# Minibinder replacements against a bacterial ester cyclase

The target was a bacterial ester cyclase.

Target sequence: MSTDNVALTHRWFEEVWNQGRVDAIDEMAAKDAVGHGQAEHGADIHGLEEFKPFVRSLRAAFPDIKITIDLSIAEGEHVAVHWHATMTHKGQFLDFAPTGKDVTITGTSIQRIVNGKIVEGWDNWDQLALLVQIGAVPTAKFLPRERQRRSA

Starting binder sequence: SRAAELQAIADELDRIAEKYPIGSPVYTFLVVIAYQIEMVNLSDPADRARVQAIARRMLSLFRDLDRREGGRDADDRRAVELLEEAIRLLG

Co-folded model of the target and the binder:
């Protein structure tokens, strides 16, 4: 039922991401579940053996991550959510040393749920906004060329 | 000079980034590392080591992406070569 599927999606964000219950991944997702474009470099994540290190790595960098779902819709096997996350850069992220800066990003996720298990997911989150907020690249970098300035 | 070589590397990484969708992970990594190379304080060994470590992480992500998705075009191979050269110049 779509109501049960929405509840599973909300449990996923709360237990896996907000609470850091990595063992909950085994409870909620199929062993061979696919996360499309979810890896740090944008590749697909195949199976739970790849999901768990990804979750651990991100939570090590941002241990206080708090994802809030702002909108949920469901149709058939699919649940789509729009969310925002708040967190503090407290650990190493892409070899950037922790900056202590507060980060707020948004994202959209779609999960396909079959027989009470997540089997497939699509996640788009604002990685560039995160990197701007920790100071890895300035916003001026993305202005039209005639408006950019480079240091000598 | 080393500064001029590193600036040329940063410029070319930015040019390669333009071939990817804005905001995609590959675009993002290329523009971030290009900026870090451009802004490095070459007089400070700790700053060189910091940027070198970031470049190595980006290179490792590029190589993992290539392994998972099969061969990449000439521009992707060029990005790898540029990162390798930057790592050497920062040493």
């Amino acid at each position: 039922m779509s109501t049960d599927n929405v509840a599973l999606t909300h449990r996923w964000f709360e237990e896996v991401w907000n609470q850091g219950r990595v063992d909950a991944i085994d409870e909620m997702a199929a062993k061979d579940a696919v996360g499309h474009g979810q890896a740090e470099h944008g590749a697909d994540i195949h199976g739970l053996e790849e999901f768990k290190p990804f979750v651990r790595s991100l939570r090590a960098a941002f241990p206080d991550i708090k994802i809030t779902i702002d909108l949920s819709i469901a149709e058939g096997e699919h649940v789509a959510v729009h969310w925002h996350a708040t967190m503090t850069h407290k650990g190493q992220f892409l070899d950037f040393a922790p900056t202590g800066k507060d980060v707020t990003i948004t994202g959209t996720s779609i999960q396909r749920i079959v027989n009470g298990k997540i089997v497939e997911g699509w996640d788009n989150w604002d990685q560039l906004a995160l990197l701007v907020q920790i100071g890895a690249v300035p916003t001026a970098k993305f202005l039209p060329r005639e408006r950019q300035r480079r240091s000598a | 000079s080393r500064a001029a070589e590193l600036q040329a590397i940063a410029d070319e990484l930015d040019r390669i980034a333009e071939k990817y969708p804005i905001g995609s992970p590959v675009y993002t990594f290329l523009v971030v590392i290009a900026y870090q190379i451009e802004m490095v304080n070459l007089s400070d060994p700790a700053d060189r080591a910091r940027v070198q470590a970031i470049a190595r992480r980006m290179l490792s992500l590029f190589r993992d992406l290539d392994r998972r998705e099969g061969g990449r075009d000439a521009d992707d191979r060029r990005a790898v070569e540029l990162l390798e050269e930057a790592i050497r110049l920062l040493g």

All structures and binding outcomes described here were computed predictions, not experimental measurements.

## Gly91Ala

The first mutant changed the binder's last residue, Gly91, which had no lasting contact with the target. The calculation was essentially indifferent to it. Ala91 made no steady contact either, so the added methyl group probably had nothing to act on. The starting sequence remained the working design.

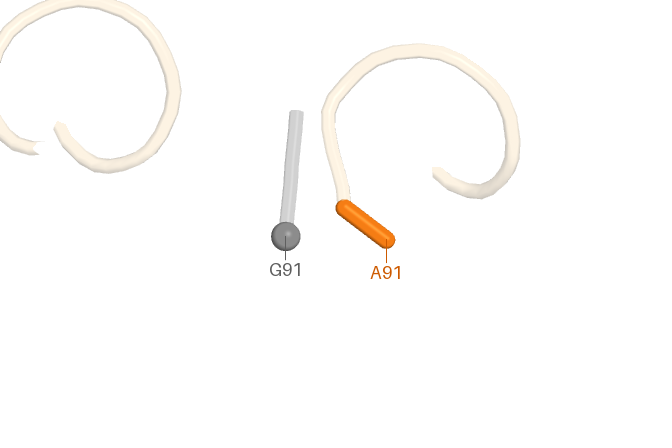
Gly91Ala, with no target residue near enough to draw; in the close-ups, old side chains are gray, new ones orange and target residues blue. Each close-up shows one of several predicted models, with close polar atoms joined by dashes; the text goes by what most predictions agree on, which may be fewer bonds.

## Pro25Lys

Pro25, in the binder's second helix, rested against the target's loop residues His41 and Gly42. Its replacement with lysine was strongly disfavored by the calculation. The mutant could not be placed on the target with confidence. A compact, rigid ring may suit this loop better than a long, charged side chain.

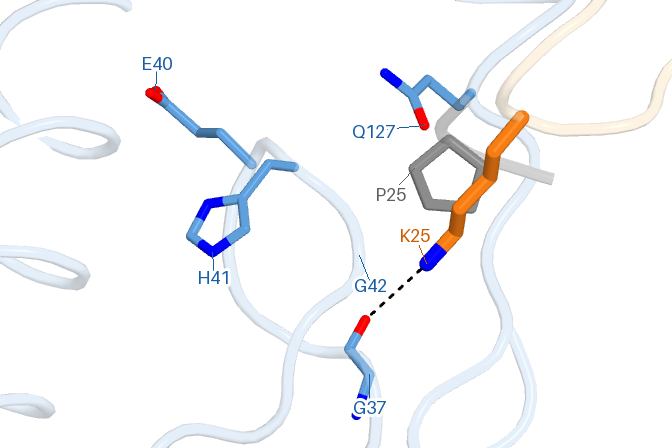
Pro25Lys, shown with the target's Glu40, His41, Gly42 and Gln127.

## Pro25Gln and Tyr27Val

This mutant changed Pro25 again, along with Tyr27, which lay against the target's Phe142 from the same binder helix. The calculation strongly disfavored the pair. Gln25 hydrogen-bonded to the backbone of the target's Gly42, but Val27 had no steady partner, and contacts with the target's Leu94, Leu131 and Glu50 disappeared elsewhere. New contacts with the target's Lys141 did not compensate. The loss of either ring could have been responsible.

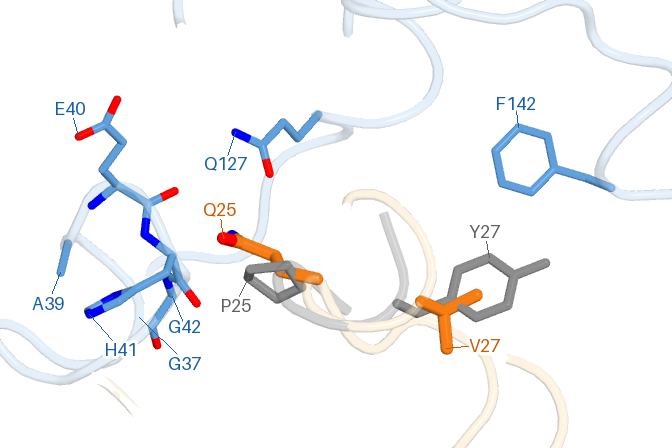
Pro25Gln and Tyr27Val, shown with the target's His41, Gly42 and Phe142.

## Val31Ile and Met58Phe

Val31, in the binder's second helix, touched the target's Phe142, while Met58, in the third, only grazed the target's Phe96. Together, the replacements were favored by the calculation, and the mutant became the working design.

Ile31 reached the target's Lys141 as well as Phe142. Phe58 settled against the target's Leu94 and Phe96, although the binder's Phe29 lost touch with Leu94. Both larger side chains plausibly filled hydrophobic space more completely, but their contributions were not separated.

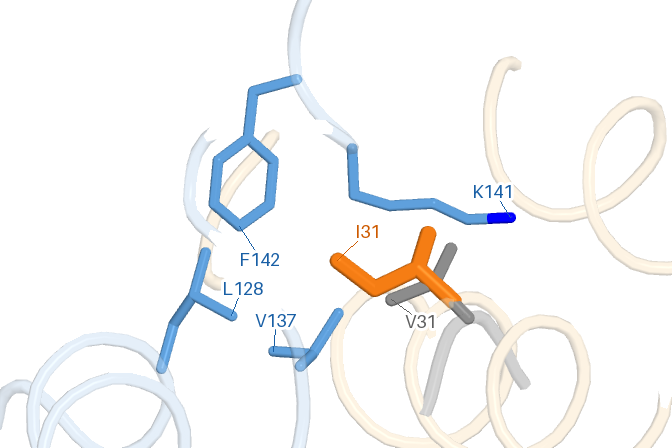
Val31Ile, shown with the target's Leu128, Val137, Lys141 and Phe142.

## Tyr35Val and Leu65Trp

Tyr35, in the binder's second helix, covered the target's Ala136, Val137, Pro138 and Lys141. Leu65, in the third, met the target's His41 and Ala43. This combination was strongly disfavored by the calculation, and no reliable binding arrangement emerged. Valine may have been too short to cover the tyrosine's surface, or tryptophan too bulky beside the target's His41 loop.

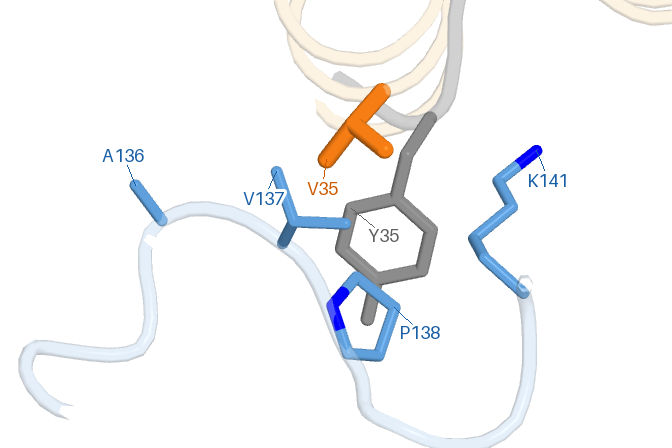
Tyr35Val, shown with the target's Ala136, Val137, Pro138 and Lys141.

## Ile22Tyr and Asp76Phe

Neither Ile22, in the loop before the binder's second helix, nor Asp76, in its fourth helix, had a steady contact with the target. The calculation favored this double mutant, and both replacements entered the working design.

Tyr22 lay against the target's Leu128, Phe142 and Arg145, while Phe76 stayed out of contact. Elsewhere, the binder's Phe29 regained the target's Leu94, and the binder's Leu65 lost the target's Ala43. An aromatic ring suits a patch of nonpolar groups edged by arginine, making Tyr22 a plausible contributor, though an indirect effect of Phe76 could not be excluded.

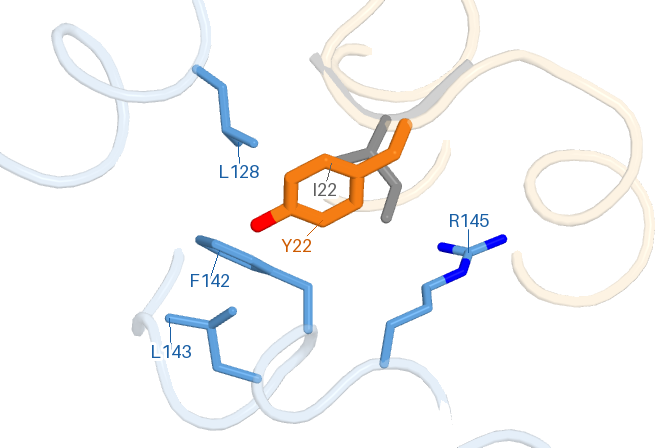
Ile22Tyr, shown with the target's Leu128, Phe142, Leu143 and Arg145.

## Asp14Thr and Tyr27His

Asp14, in the binder's first helix, formed a salt bridge with the target's Lys141, and Tyr27 leaned on the target's Phe142. Replacing both was strongly disfavored by the calculation. His27 kept the contact with Phe142, but Thr14 lost the bridge and merely brushed the target's Arg145. Removing a negative charge beside these basic residues was a likely cost, and the smaller, more polar histidine may have added to it.

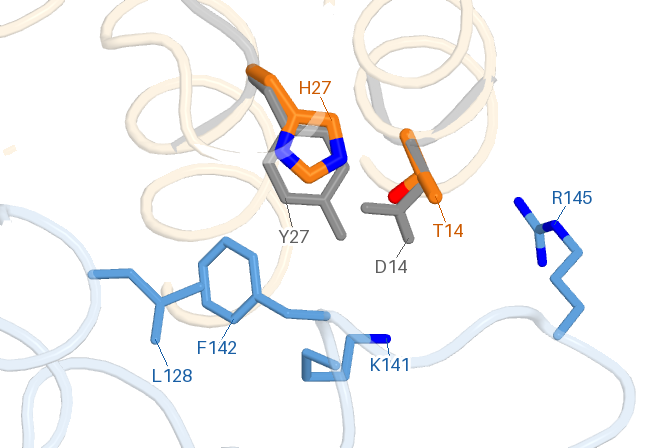
Asp14Thr and Tyr27His, shown with the target's Leu128, Lys141, Phe142 and Arg145.

## Tyr22Trp

The binder's Tyr22, which touched the target's Leu128, Phe142 and Arg145, was enlarged to tryptophan. The calculation strongly disfavored the change. Trp22 still met Leu128 and Phe142 but no longer Arg145, and the distant salt bridge between the binder's Arg68 and the target's Glu50 was lost. The wider ring may have fitted poorly and shifted the binder, suggesting that shape mattered here beyond aromatic character.

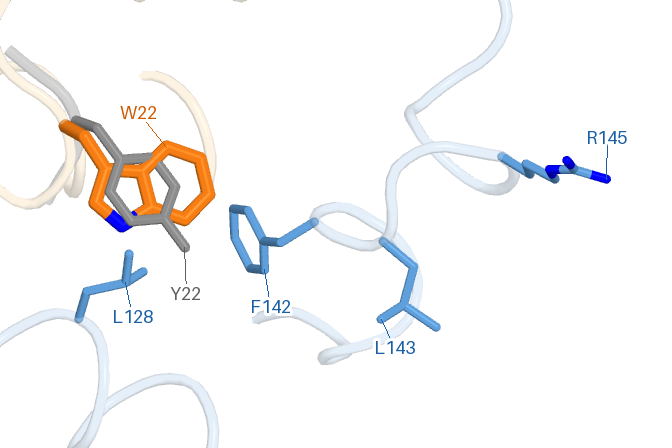
Tyr22Trp, shown with the target's Leu128, Phe142, Leu143 and Arg145.

## Arg68Leu

From the binder's third helix, Arg68 touched the target's His41, hydrogen-bonded to the backbone of its Asp44 and paired with its Glu50. Leucine here was strongly disfavored by the calculation, which found no dependable placement for the mutant. Being shorter and nonpolar, leucine could supply neither the hydrogen bond nor the charge that probably suited this acidic part of the target.

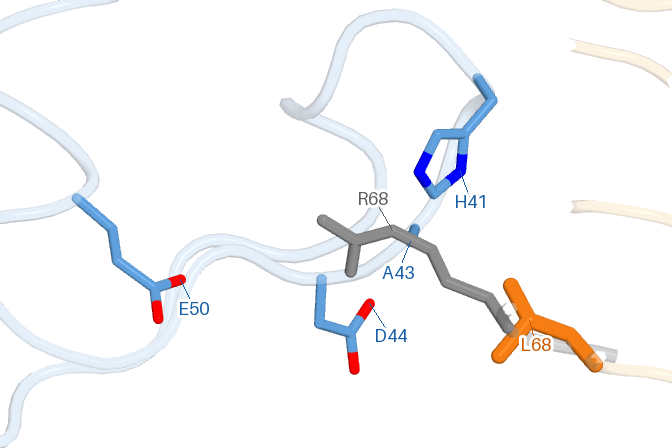
Arg68Leu, shown with the target's His41, Ala43, Asp44 and Glu50.

## Tyr35Phe and Glu38Leu

In the binder's second helix, Tyr35 contacted the target's Val137, Pro138 and Lys141, and Glu38 formed a salt bridge with that same lysine. The double replacement was strongly disfavored by the calculation, and the complex could not be modelled confidently. Phenylalanine preserved the ring, so the missing charge at position 38 was a reasonable suspect, but the tyrosine hydroxyl may also have mattered.

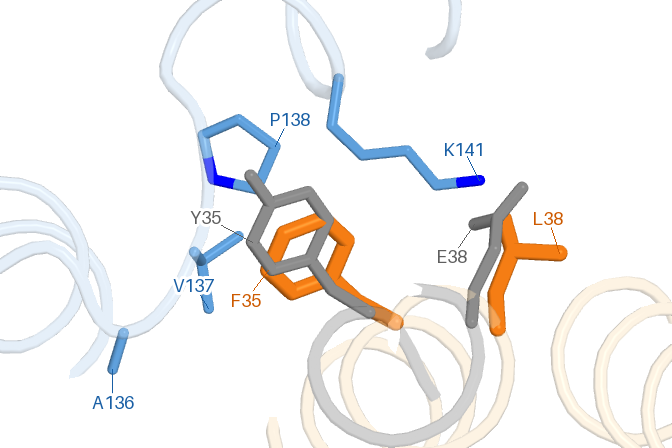
Tyr35Phe and Glu38Leu, shown with the target's Ala136, Val137, Pro138 and Lys141.

## Thr28Trp and Arg68Tyr

Thr28, in the binder's second helix, sat against the target's Leu128, while Arg68 engaged the target's His41, Asp44 and Glu50. The calculation strongly disfavored aromatic rings at this pair of positions and left the binding arrangement uncertain. Tryptophan may have crowded the target's helix. However, Arg68Leu had shown that replacing the arginine could be costly on its own, so the effect of Trp28 remained unknown.

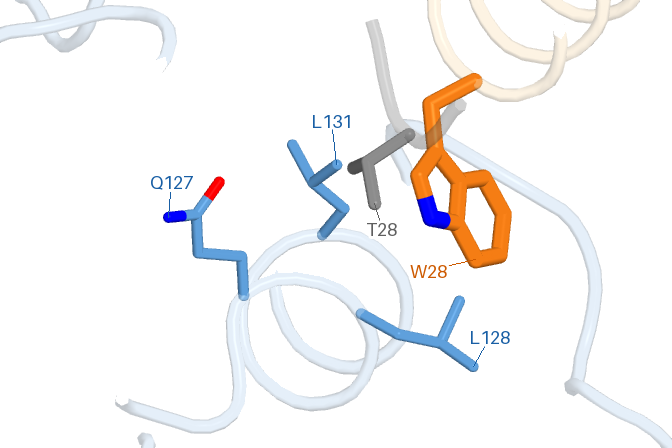
Thr28Trp, shown with the target's Gln127, Leu128 and Leu131.

## Asp64Asn

Asp64, in the binder's third helix, rested against the target's His41 and hydrogen-bonded to it. Exchanging its carboxylate for an amide was strongly disfavored by the calculation. Asn64 only skimmed the histidine, the binder's Arg68 lost its links to the target's Asp44 and Glu50, and the binder's Phe29 parted from the target's Leu94. Because the two side chains are nearly the same size, the charge and stronger hydrogen-bond acceptance of aspartate were the likely difference.

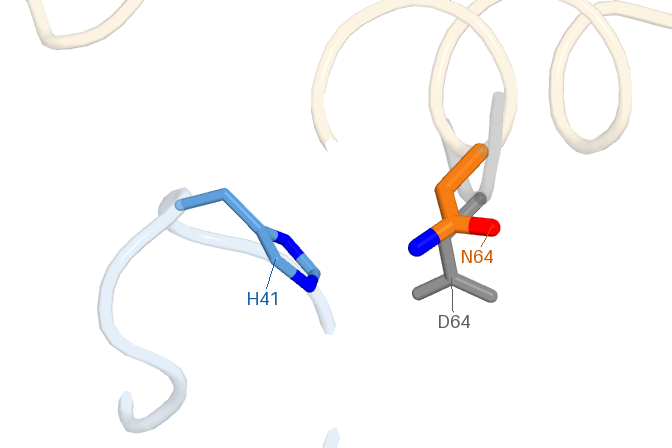
Asp64Asn, shown with the target's His41.

## Ala17Trp

Ala17, in the binder's first helix, had no steady partner on the target. Tryptophan there was neither favored nor disfavored by the calculation, and the working design kept alanine. Trp17 made only glancing contact with the target's Lys141, so its ring probably buried little surface. The binder's Tyr22 and Tyr27 picked up the target's Asp126 and Leu128, respectively, while the bridge to the target's Glu50 was lost, with no net benefit.

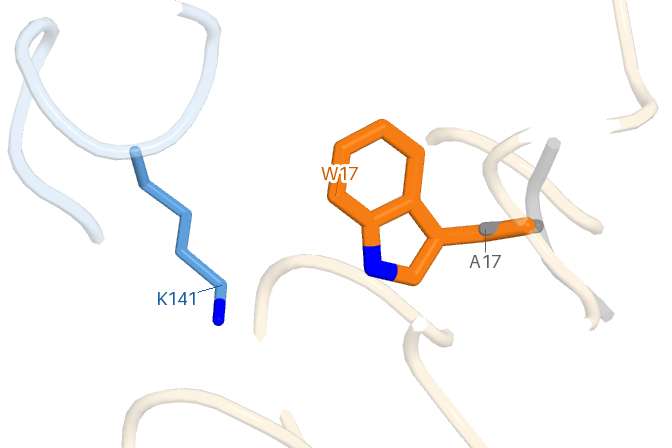
Ala17Trp, shown with the target's Lys141.

## Glu18Asp and Tyr35Asp

Glu18, in the binder's first helix, lightly touched the target's Arg145, and Tyr35 lay over the target's Val137, Pro138 and Lys141. The calculation strongly disfavored the mutant with aspartate at both positions and gave it no trustworthy placement. A short, charged side chain would be a poor cover for valine and proline. Still, Tyr35 had only ever been replaced alongside another residue, so its importance remained an inference.

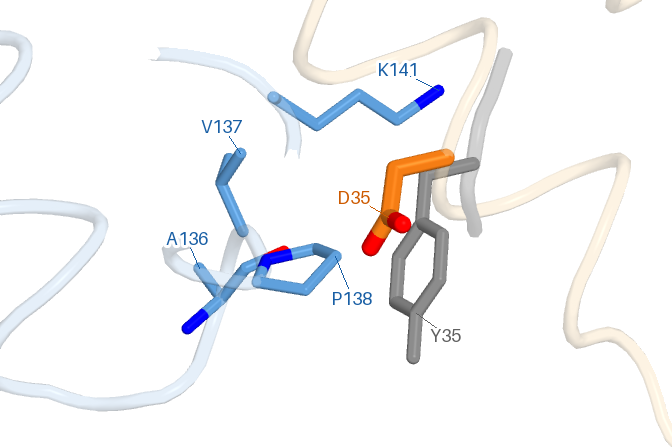
Tyr35Asp, shown with the target's Ala136, Val137, Pro138 and Lys141.

## Ile31Pro and Leu61His

The binder's Ile31 met the target's Lys141 and Phe142, and Leu61, in the binder's third helix, touched the target's His41. This mutant was strongly disfavored by the calculation. Both replacements kept those partners, and His61 added a hydrogen bond to the His41 backbone. Elsewhere, however, the binder's Tyr22, Pro25 and Val32 lost the target's Phe142, Gly42 and Leu131, respectively. Proline lacks a backbone amide hydrogen and may have distorted the middle of the second helix, although His61 could have shared the cost.

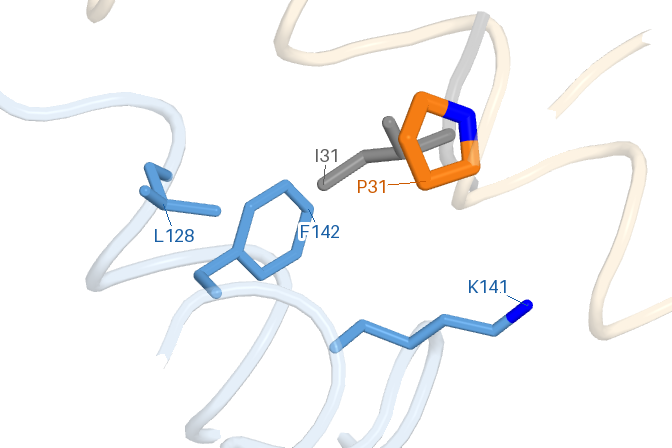
Ile31Pro, shown with the target's Leu128, Lys141 and Phe142.

## Asp14Asn and Leu65Tyr

The binder's Asp14 was paired with the target's Lys141, and Leu65 rested on the target's His41. The calculation disfavored these replacements. Tyr65 reached the target's Ala43 as well as His41, but Asn14 traded the salt bridge for a faint contact. As with Asp14Thr, the lost charge was a plausible cause, though neither mutant isolated it.

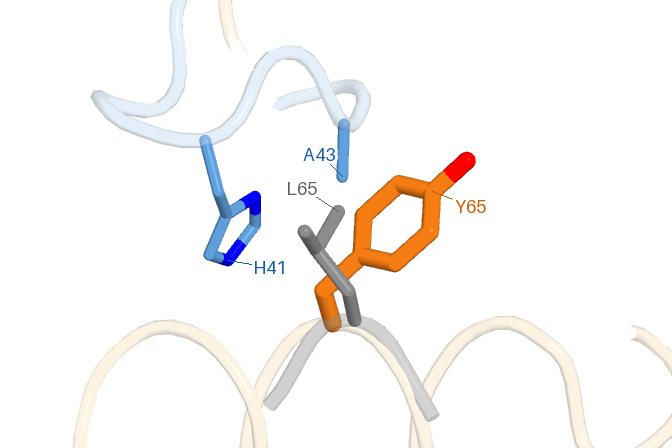
Leu65Tyr, shown with the target's His41 and Ala43.

## Glu18Arg

This replacement reversed the charge of the binder's Glu18, which had only marginal contact with the target's Arg145. It was favored by the calculation and joined the working design.

Arg18 hydrogen-bonded to the backbone of the target's Lys141, Phe142 and Leu143. The binder's Asp14 gained a salt bridge to the target's Arg145, and the binder's Tyr27 reached the target's Leu128, while the bridge from the binder's Arg68 to the target's Glu50 was lost. Nearby basic side chains might have argued against arginine, but its guanidinium group probably found well-placed backbone carbonyls at the end of the target's helix.

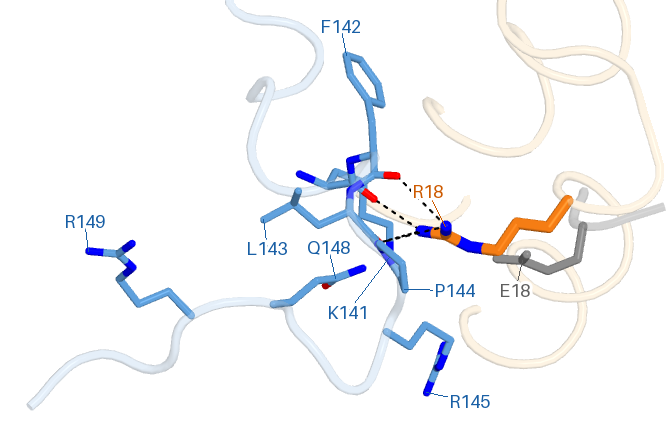
Glu18Arg, shown with the target's Lys141, Phe142, Leu143, Pro144 and Arg145.

## The resulting design

The best design carried Glu18Arg, Ile22Tyr, Val31Ile, Met58Phe and Asp76Phe. The calculation strongly favored it over the starting binder and modelled its interface confidently.

Final binder sequence: SRAAELQAIADELDRIARKYPYGSPVYTFLIVIAYQIEMVNLSDPADRARVQAIARRFLSLFRDLDRREGGRDADFRRAVELLEEAIRLLG

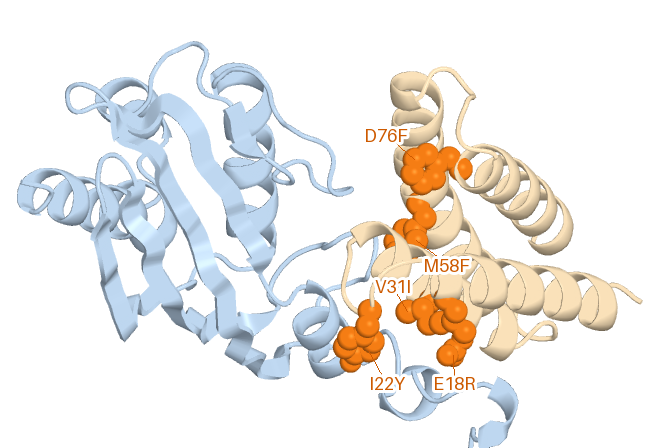
The whole final complex, with the target in pale blue, the binder in pale orange and side chains that differ from the start as orange spheres.

## What this target wants from a binder

The predictions favored a nonpolar core fitted to the target's shape. The binder's Tyr22, Tyr27, Thr28 and Ile31 covered the target's patch around Leu128 and Phe142. The binder's Phe29, Val32, Ile54 and Phe58 met the surface around the target's Leu94 and Phe96, and the binder's Tyr35 covered the target's Ala136 to Pro138. Of these, positions 29, 32 and 54 were never varied.

Around that core, the predictions favored specific polar partners. Acidic binder residues at 11, 14 and 38 faced the target's Lys141 and Arg145, with arginine at 18 bonding to the adjacent backbone. At the target's His41 loop, the preferred binder residues were proline at 25, aspartate at 64 and arginine at 68, with leucines at 61 and 65 alongside. Arg68 ended up bonded to the backbone of the target's Asp44, and its salt bridge appeared dispensable.

The clearest binder replacements to avoid, each disfavored on its own, were Tyr22Trp, Pro25Lys, Asp64Asn and Arg68Leu. Paired mutants also argued, less directly, against neutralizing Asp14 or Glu38, shrinking Tyr27 or Tyr35, and putting proline in the middle of the second helix.